# Reshaping a nanobody's interface with a DUF424 protein

The nanobody covered a surface of a DUF424 domain-containing protein built mostly from β-strands, with adjoining loops and a little helix. Hydrophobic side chains lay there among polar and charged ones.

Target sequence: MPQLRIRHTQGETLVTICDEELIGEKFEEGELKLEVKNSFYEGKEASVEECINALKEATIANLVGSIVKHAIKAQIINPKNVLRIQDVPHAQMARL

Starting nanobody: QLQLVESGGGLVQPGGSLRLSCAASGFTISLFNMAWVRQPHGKGLEYIATILFFGSQAWYSDSVKGRFTISRDNAKNTLYLQMNSLKPEDTAMYYCAKTSRSFAPFGDIDYKGQGTQVTVSS

Structure prediction before any mutation:
């Protein structure tokens, strides 16, 4: 199940979504590094639908794991902007 | 080994424009969130613009939104800041920064350069 966290900071709505099993893990491949810090990603269990709805309201998003494919399908994330580290997809979004 | 070299600062009158450049070496800038931060004399660092990895999506602080534009040229491994409608309040040392992935647009600074001075005065 995805972990969903919503924060309001400096006038932004920050949405982070991560697979529960990835929280606390580190991934490295060449110069690419991703640390899935508990303090940043740990949130509430949420369905894919809940996550996509939250992303539609986000001004900033940070995504790790299975949700990335759903966000691409919902046209929130451009597949060309997905970083893959040890096959873990990572993407970010900021609305103008 | 990592190096960020800022250039393009100088003295400019209010209402003027400057374009800052940041030449990066030792890493591929398109793989990281990159930022411009500034430090007015005797004050703390202020994030003013962040560009997200791979794309051109950017965040701007309210103090510069609509006046400044962050961009990068991945082929030249170079980050830019176009600064228009400059105000005396924009006077600061400007730094190019490589930031962490976890806290965009406000992530920790992994590395910053030596800076380039921008002075806006009549």
């Amino acid at each position: 199940m995805p972990q969903l966290r919503i924060r309001h900071t400096q006038g932004e709505t920050l949405v982070t979504i991560c697979d529960e099993e990835l929280i606390g893990e580190k991934f490295e491949e060449g110069e690419l590094k991703l640390e899935v810090k508990n303090s940043f990603y740990e949130g509430k269990e949420a369905s894919v639908e809940e996550c996509i709805n939250a992303l539609k309201e986000a001004t900033i998003a940070n995504l790790v794991g299975s949700i990335v494919k759903h966000a691409i399908k919902a046209q929130i994330i451009n597949p060309k902007n997905v970083l893959r580290i040890q096959d873990v997809p990572h993407a970010q979004m900021a609305r103008l | 080994q990592l190096q960020l070299v800022e250039s393009g600062g100088g003295l400019v009158q209010p209402g003027g424009s400057l374009r800052l450049s940041c030449a990066a070496s030792g890493f591929t800038i398109s793989l990281f969130n990159m930022a411009w931060v500034r430090q007015p004399h005797g004050k703390g660092l202020e994030y003013i613009a962040t560009i997200l990895f791979f794309g051109s999506q950017a965040w701007y602080s309210d103090s510069v939104k609509g006046r400044f534009t962050i961009s990068r040229d991945n082929a030249k491994n170079t980050l830019y800041l176009q600064m228009n409608s400059l105000k005396p309040e924009d006077t600061a040392m400007y730094y190019c920064a490589k930031t962490s992935r976890s806290f965009a647009p406000f992530g920790d600074i992994d590395y910053k350069g030596q800076g380039t001075q921008v002075t806006v005065s009549s």

All structures and outcomes here were computed, and none was measured. Numbering is sequential along each chain and follows no antibody scheme. Each round made two replacements in the working design, the best nanobody so far.

## Round 1

Binding was evaluated for phenylalanine 54 to aspartate and phenylalanine 106 to histidine, which together hurt predicted binding badly. Phe54 had lain against target Asn81, Val82 and Leu83, and Phe106 against target Gln10. The variant could not be placed reliably. A charge beside that partly hydrophobic patch may have been costly.

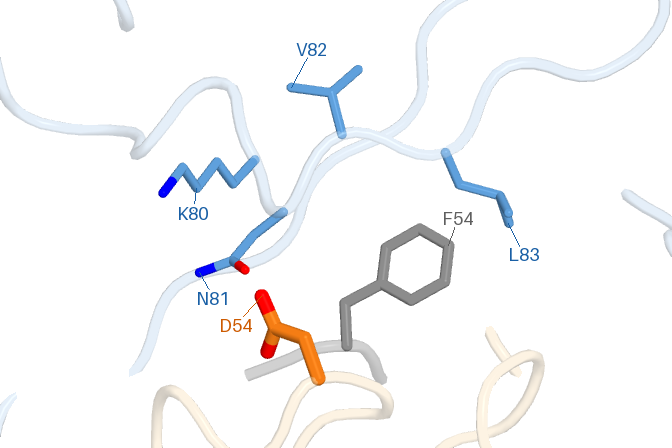
Phenylalanine 54 to aspartate, laid onto the earlier pose, with the old side chain gray, the new one orange and target Lys80 to Leu83 blue. Throughout, dashed lines are the polar contacts of just the one model drawn; the text follows the consensus of the predictions, so the two can differ.

## Round 2

Summary for leucine 52 to alanine and arginine 101 to serine: a predicted setback. Leu52 had covered target Gln92, Met93 and Ala94, while Arg101 had reached target Lys33, Leu83 and His90. No dependable pose emerged, perhaps because both shorter side chains covered less of the strands.

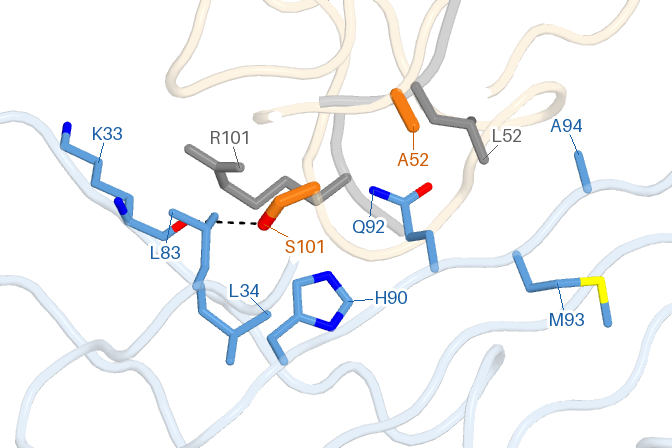
Leucine 52 to alanine and arginine 101 to serine, near target Lys33, His90 and Met93.

## Round 3

The variant with arginine 101 to leucine and alanine 104 to valine was predicted to bind better, and became the working design. Leu101 gave up a hydrogen bond to the backbone of target Lys33 but stayed against Leu83, and its own backbone bonded to target His90 as well as Asn62 and Gln92. Val104 rested on target Ile60 and Gln92, which alanine had only grazed. Either replacement could have supplied the gain.

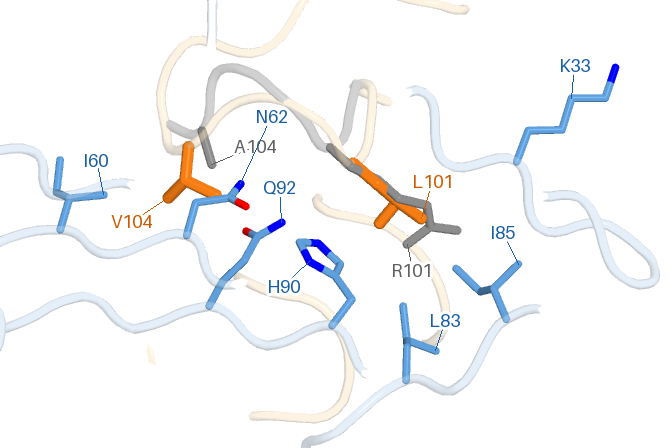
Arginine 101 to leucine and alanine 104 to valine, near target Ile60, Leu83 and Gln92.

## Round 4

Leucine 101 to arginine and phenylalanine 103 to glycine greatly hurt modelled binding. Leu101 had touched target Leu83, and Phe103 target Phe40. Returning a charge to position 101 may have contributed, but there was no trustworthy pose to inspect.

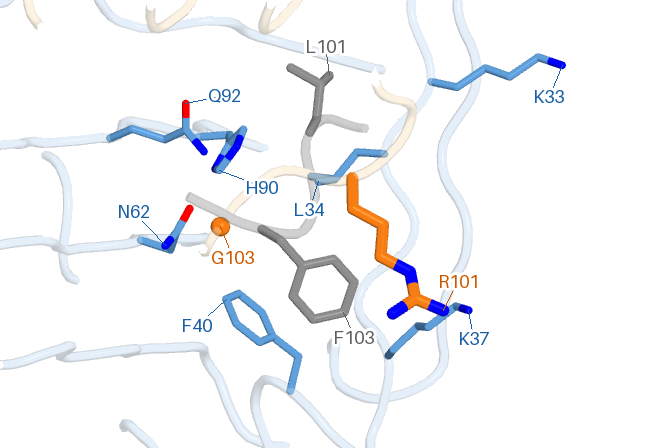
Leucine 101 to arginine and phenylalanine 103 to glycine, near target Phe40, Asn62 and His90.

## Round 5

Serine 102 to valine and valine 104 to glutamine amounted to a computed setback. Ser102 had hydrogen-bonded to target Asn62 and the backbone of Glu35; valine instead leaned on target Phe40 and Tyr41. Gln104 left target Ile60 and Gln92 for Phe40. The new packing may not have repaid the lost hydrogen bonds.

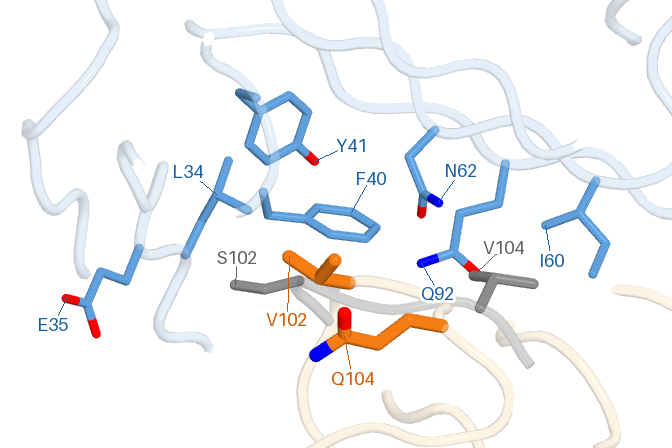
Serine 102 to valine and valine 104 to glutamine, near target Glu35, Phe40 and Ile60.

## Round 6

With leucine 52 to phenylalanine and phenylalanine 53 to aspartate, the nanobody was expected to bind worse. Phe52 kept only target Ala94 among leucine's partners. Phe53 had nestled against target Leu83, His90, Ala91 and Gln92, whereas aspartate hardly reached that patch, which suggested a loss of hydrophobic burial.

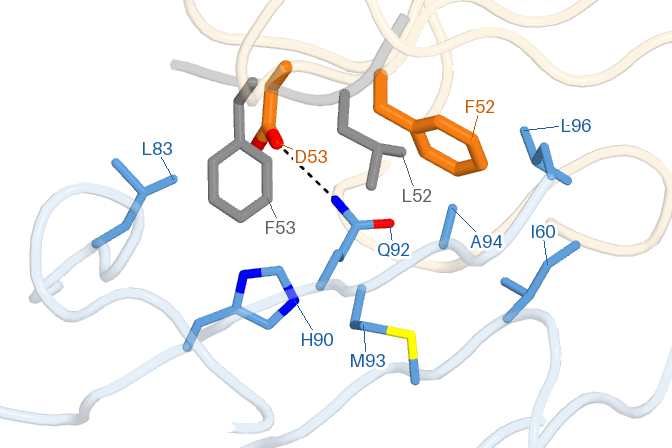
Leucine 52 to phenylalanine and phenylalanine 53 to aspartate, near target Leu83, Gln92 and Ala94.

## Round 7

Binding was modelled for phenylalanine 54 to tyrosine and aspartate 108 to leucine, which hurt it severely. Tyrosine added a hydroxyl to a ring that had met target Asn81 and Leu83, and leucine could not keep Asp108's salt bridge to target Lys37. Either might explain why no reliable pose appeared.

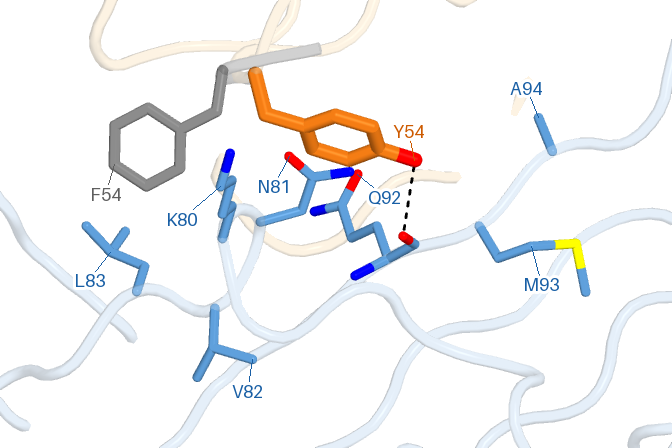
Phenylalanine 54 to tyrosine, near target Asn81, Val82 and Leu83.

## Round 8

Summary for phenylalanine 53 to leucine and valine 104 to alanine: a large predicted setback. The placement became uncertain. Both side chains shrank, one where it had met target Leu83 and His90 to Gln92, the other beside target Ile60. Alanine had allowed a defined pose in the starting design, so the lost ring seemed the likelier cause.

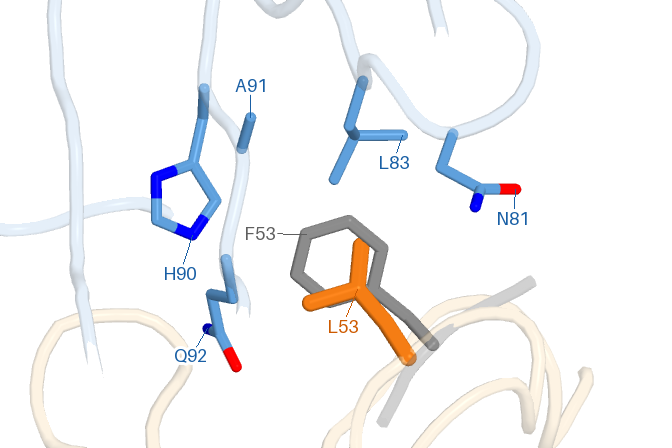
Phenylalanine 53 to leucine, near target Leu83, His90 and Ala91.

## Round 9

The variant with phenylalanine 32 to tyrosine and valine 104 to glycine was predicted to bind far worse. Tyr32 traded packing against target Glu31 and Leu32 for a hydrogen bond to Glu31's backbone, and Gly104 made no lasting contact. The nanobody shifted and its Phe53 lost target His90 and Ala91, so the damage may have spread beyond the replaced sites.

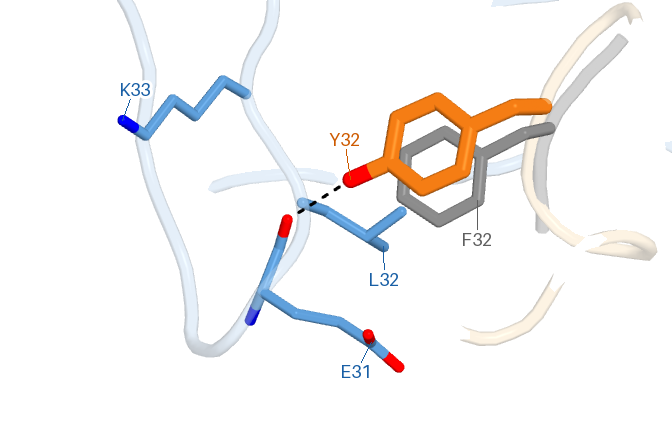
Phenylalanine 32 to tyrosine, near target Glu31, Leu32 and Lys33.

## Round 10

Serine 102 to glutamate and phenylalanine 106 to tyrosine sharply hurt computed binding. Ser102 had bonded to the backbone of target Glu35, and Phe106 had touched target Gln10. A longer, acidic side chain near Glu35 might have been repelled, though no convincing pose was available to confirm this.

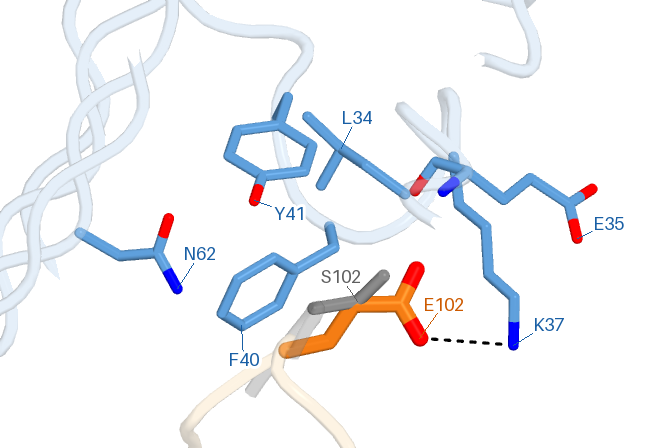
Serine 102 to glutamate, near target Glu35, Phe40 and Asn62.

## Round 11

Phenylalanine 53 to leucine and phenylalanine 54 to glutamate brought a major predicted setback. The two rings had covered target Asn81, Leu83 and His90 to Gln92. Removing both plausibly stripped away a hydrophobic anchor, and the complex had no clear arrangement.

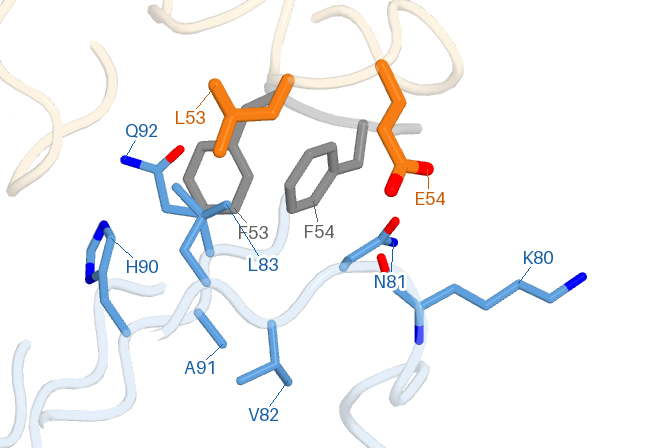
Phenylalanine 53 to leucine and phenylalanine 54 to glutamate, near target Asn81, Leu83 and His90.

## Round 12

With leucine 101 to tyrosine and valine 104 to glycine, expected binding was worse. Tyr101 lay against target Phe40 instead of Leu83 and lost its backbone bonds to target His90 and Gln92, while Gly104 had no stable partner. The ring may have been too bulky for leucine's place.

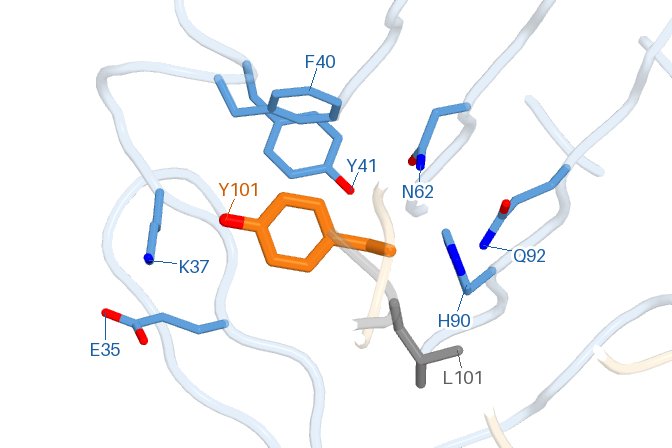
Leucine 101 to tyrosine, near target Phe40, Asn62 and His90.

## Round 13

Binding was evaluated for phenylalanine 53 to methionine and valine 104 to threonine, which hurt it in the prediction. Met53 kept all of the ring's partners, and Thr104 touched target Ile60 and hydrogen-bonded to Gln92. These contacts did not explain the decline.

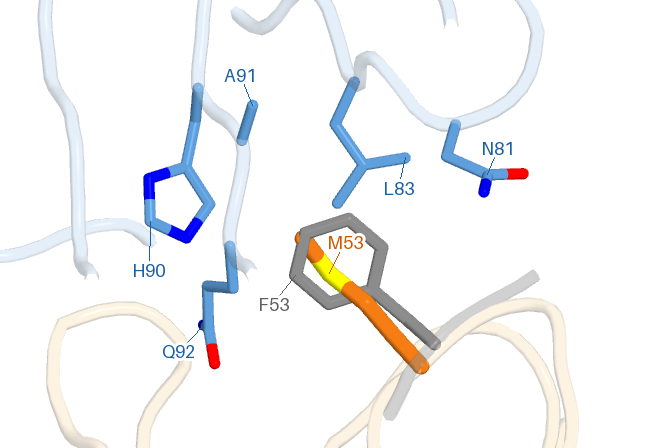
Phenylalanine 53 to methionine, near target Leu83, His90 and Gln92.

## Round 14

Summary for phenylalanine 27 to lysine and phenylalanine 54 to methionine: a large computed setback. No pose could be trusted. Phe27 had only brushed target Glu31, so lysine may have disturbed the nanobody's own loop. Alternatively, methionine may have fitted target Asn81 and Leu83 less well than the ring.

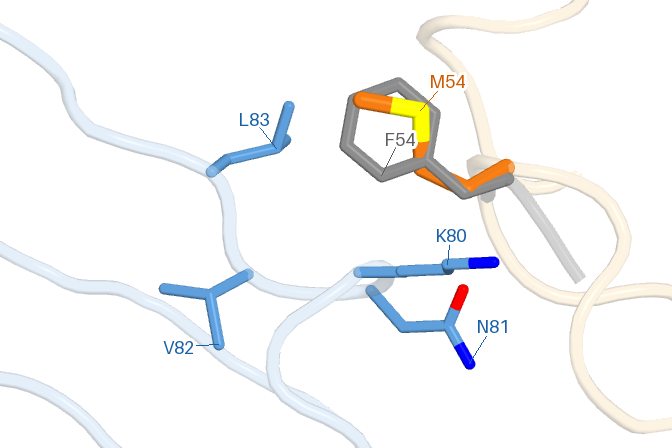
Phenylalanine 54 to methionine, near target Lys80 to Leu83.

## Round 15

The variant with threonine 28 to histidine and leucine 101 to tryptophan was predicted to bind far worse. Thr28 had hydrogen-bonded to target Glu31 through both backbone and side chain, and Leu101 had sat against target Leu83. Broken bonds or crowding could explain why its position was left unresolved.

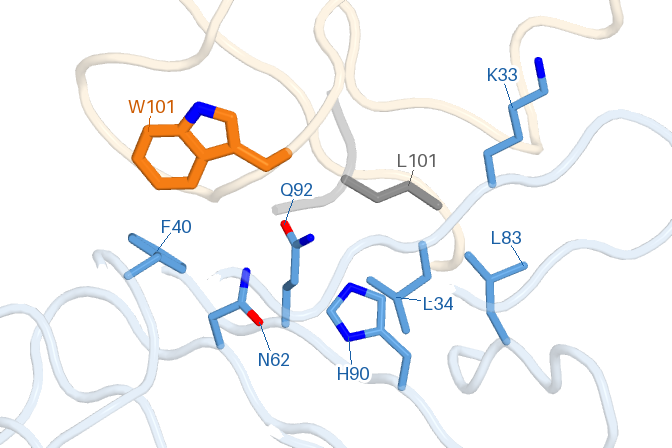
Leucine 101 to tryptophan, laid onto the earlier pose, near target Leu83, His90 and Gln92.

## Round 16

Phenylalanine 103 to glycine and valine 104 to glycine helped predicted binding, and both entered the working design. Packing at these positions against target Phe40, Ile60 and Gln92 gave way to glancing touches on target Phe40 and Asn62, so the contacts did not explain the gain. Each glycine had appeared in losing variants with other partners. Together, they may have let the loop adopt a more favorable shape.

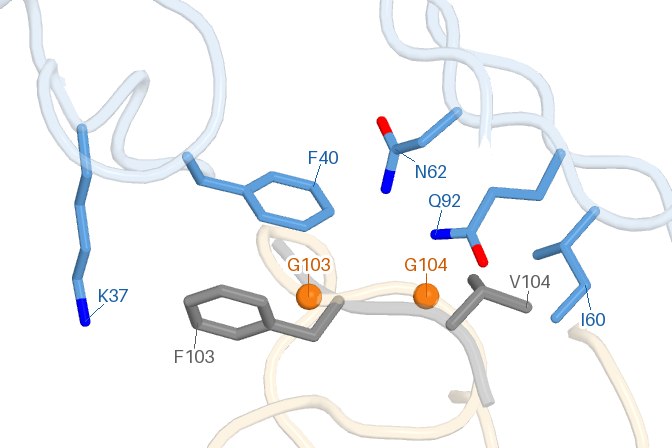
Phenylalanine 103 to glycine and valine 104 to glycine, near target Phe40, Ile60 and Asn62.

## Round 17

Asparagine 33 to threonine and tryptophan 59 to lysine gave a predicted improvement, and both were kept. Thr33 preserved the hydrogen bond to target Gln92. Trp59 had touched and hydrogen-bonded to target Glu12; lysine formed a salt bridge with it, lay along target Ile60 and Ala94, and bonded to the backbone of target Arg95. Its long, positively tipped chain seemed well suited there, although its effect was not isolated.

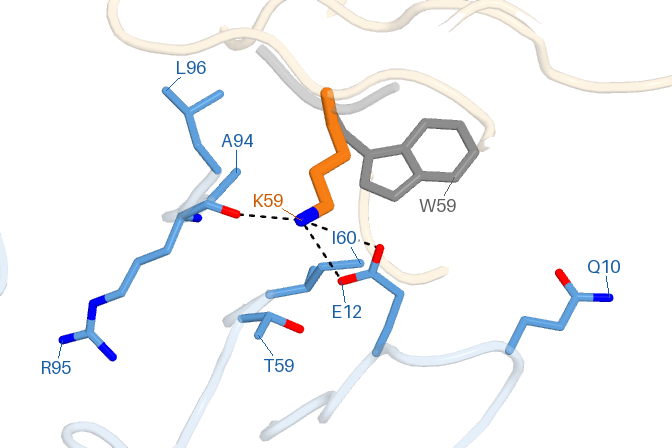
Tryptophan 59 to lysine, near target Glu12, Ile60, Ala94 and Arg95.

## The resulting design

The round 17 variant was best overall, with far better predicted binding than the start. It carried Thr33, Lys59, Leu101, Gly103 and Gly104.

Final nanobody: QLQLVESGGGLVQPGGSLRLSCAASGFTISLFTMAWVRQPHGKGLEYIATILFFGSQAKYSDSVKGRFTISRDNAKNTLYLQMNSLKPEDTAMYYCAKTSLSGGPFGDIDYKGQGTQVTVSS

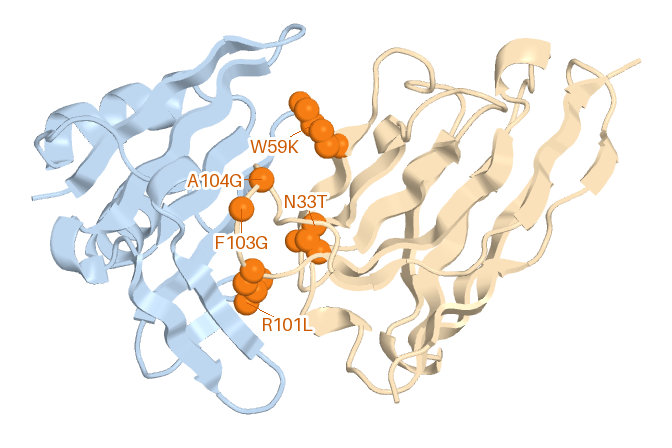
The final complex, with the target pale blue, the nanobody pale orange and side chains that differ from the start as orange spheres.

## What this target wanted

The predictions favored a hydrophobic center, with binder Leu52, Phe53 and Phe54 over target Asn81 to Leu83 and His90 to Met93. A medium aliphatic residue suited binder position 101, finally lying against target Leu32 to Leu34 and Leu83. With glycines at both 103 and 104, binder Pro105 met target Leu14 and Phe40, and binder Phe106 met target Ile60 and Ala94. Binder Leu31 and Phe32 covered target Glu31 and Leu32.

Around this center, the favored design paired binder Lys59 and Asp108 with the opposite charges of target Glu12 and Lys37. Its small polar Thr28 and Thr33 hydrogen-bonded to target Glu31 and Gln92, respectively.

Because replacements came in pairs, individual blame remained an inference. The predictions nevertheless disfavored variants that replaced binder Phe53 or Phe54, put a large aromatic at 101, enlarged Ser102 or removed the charge at 108.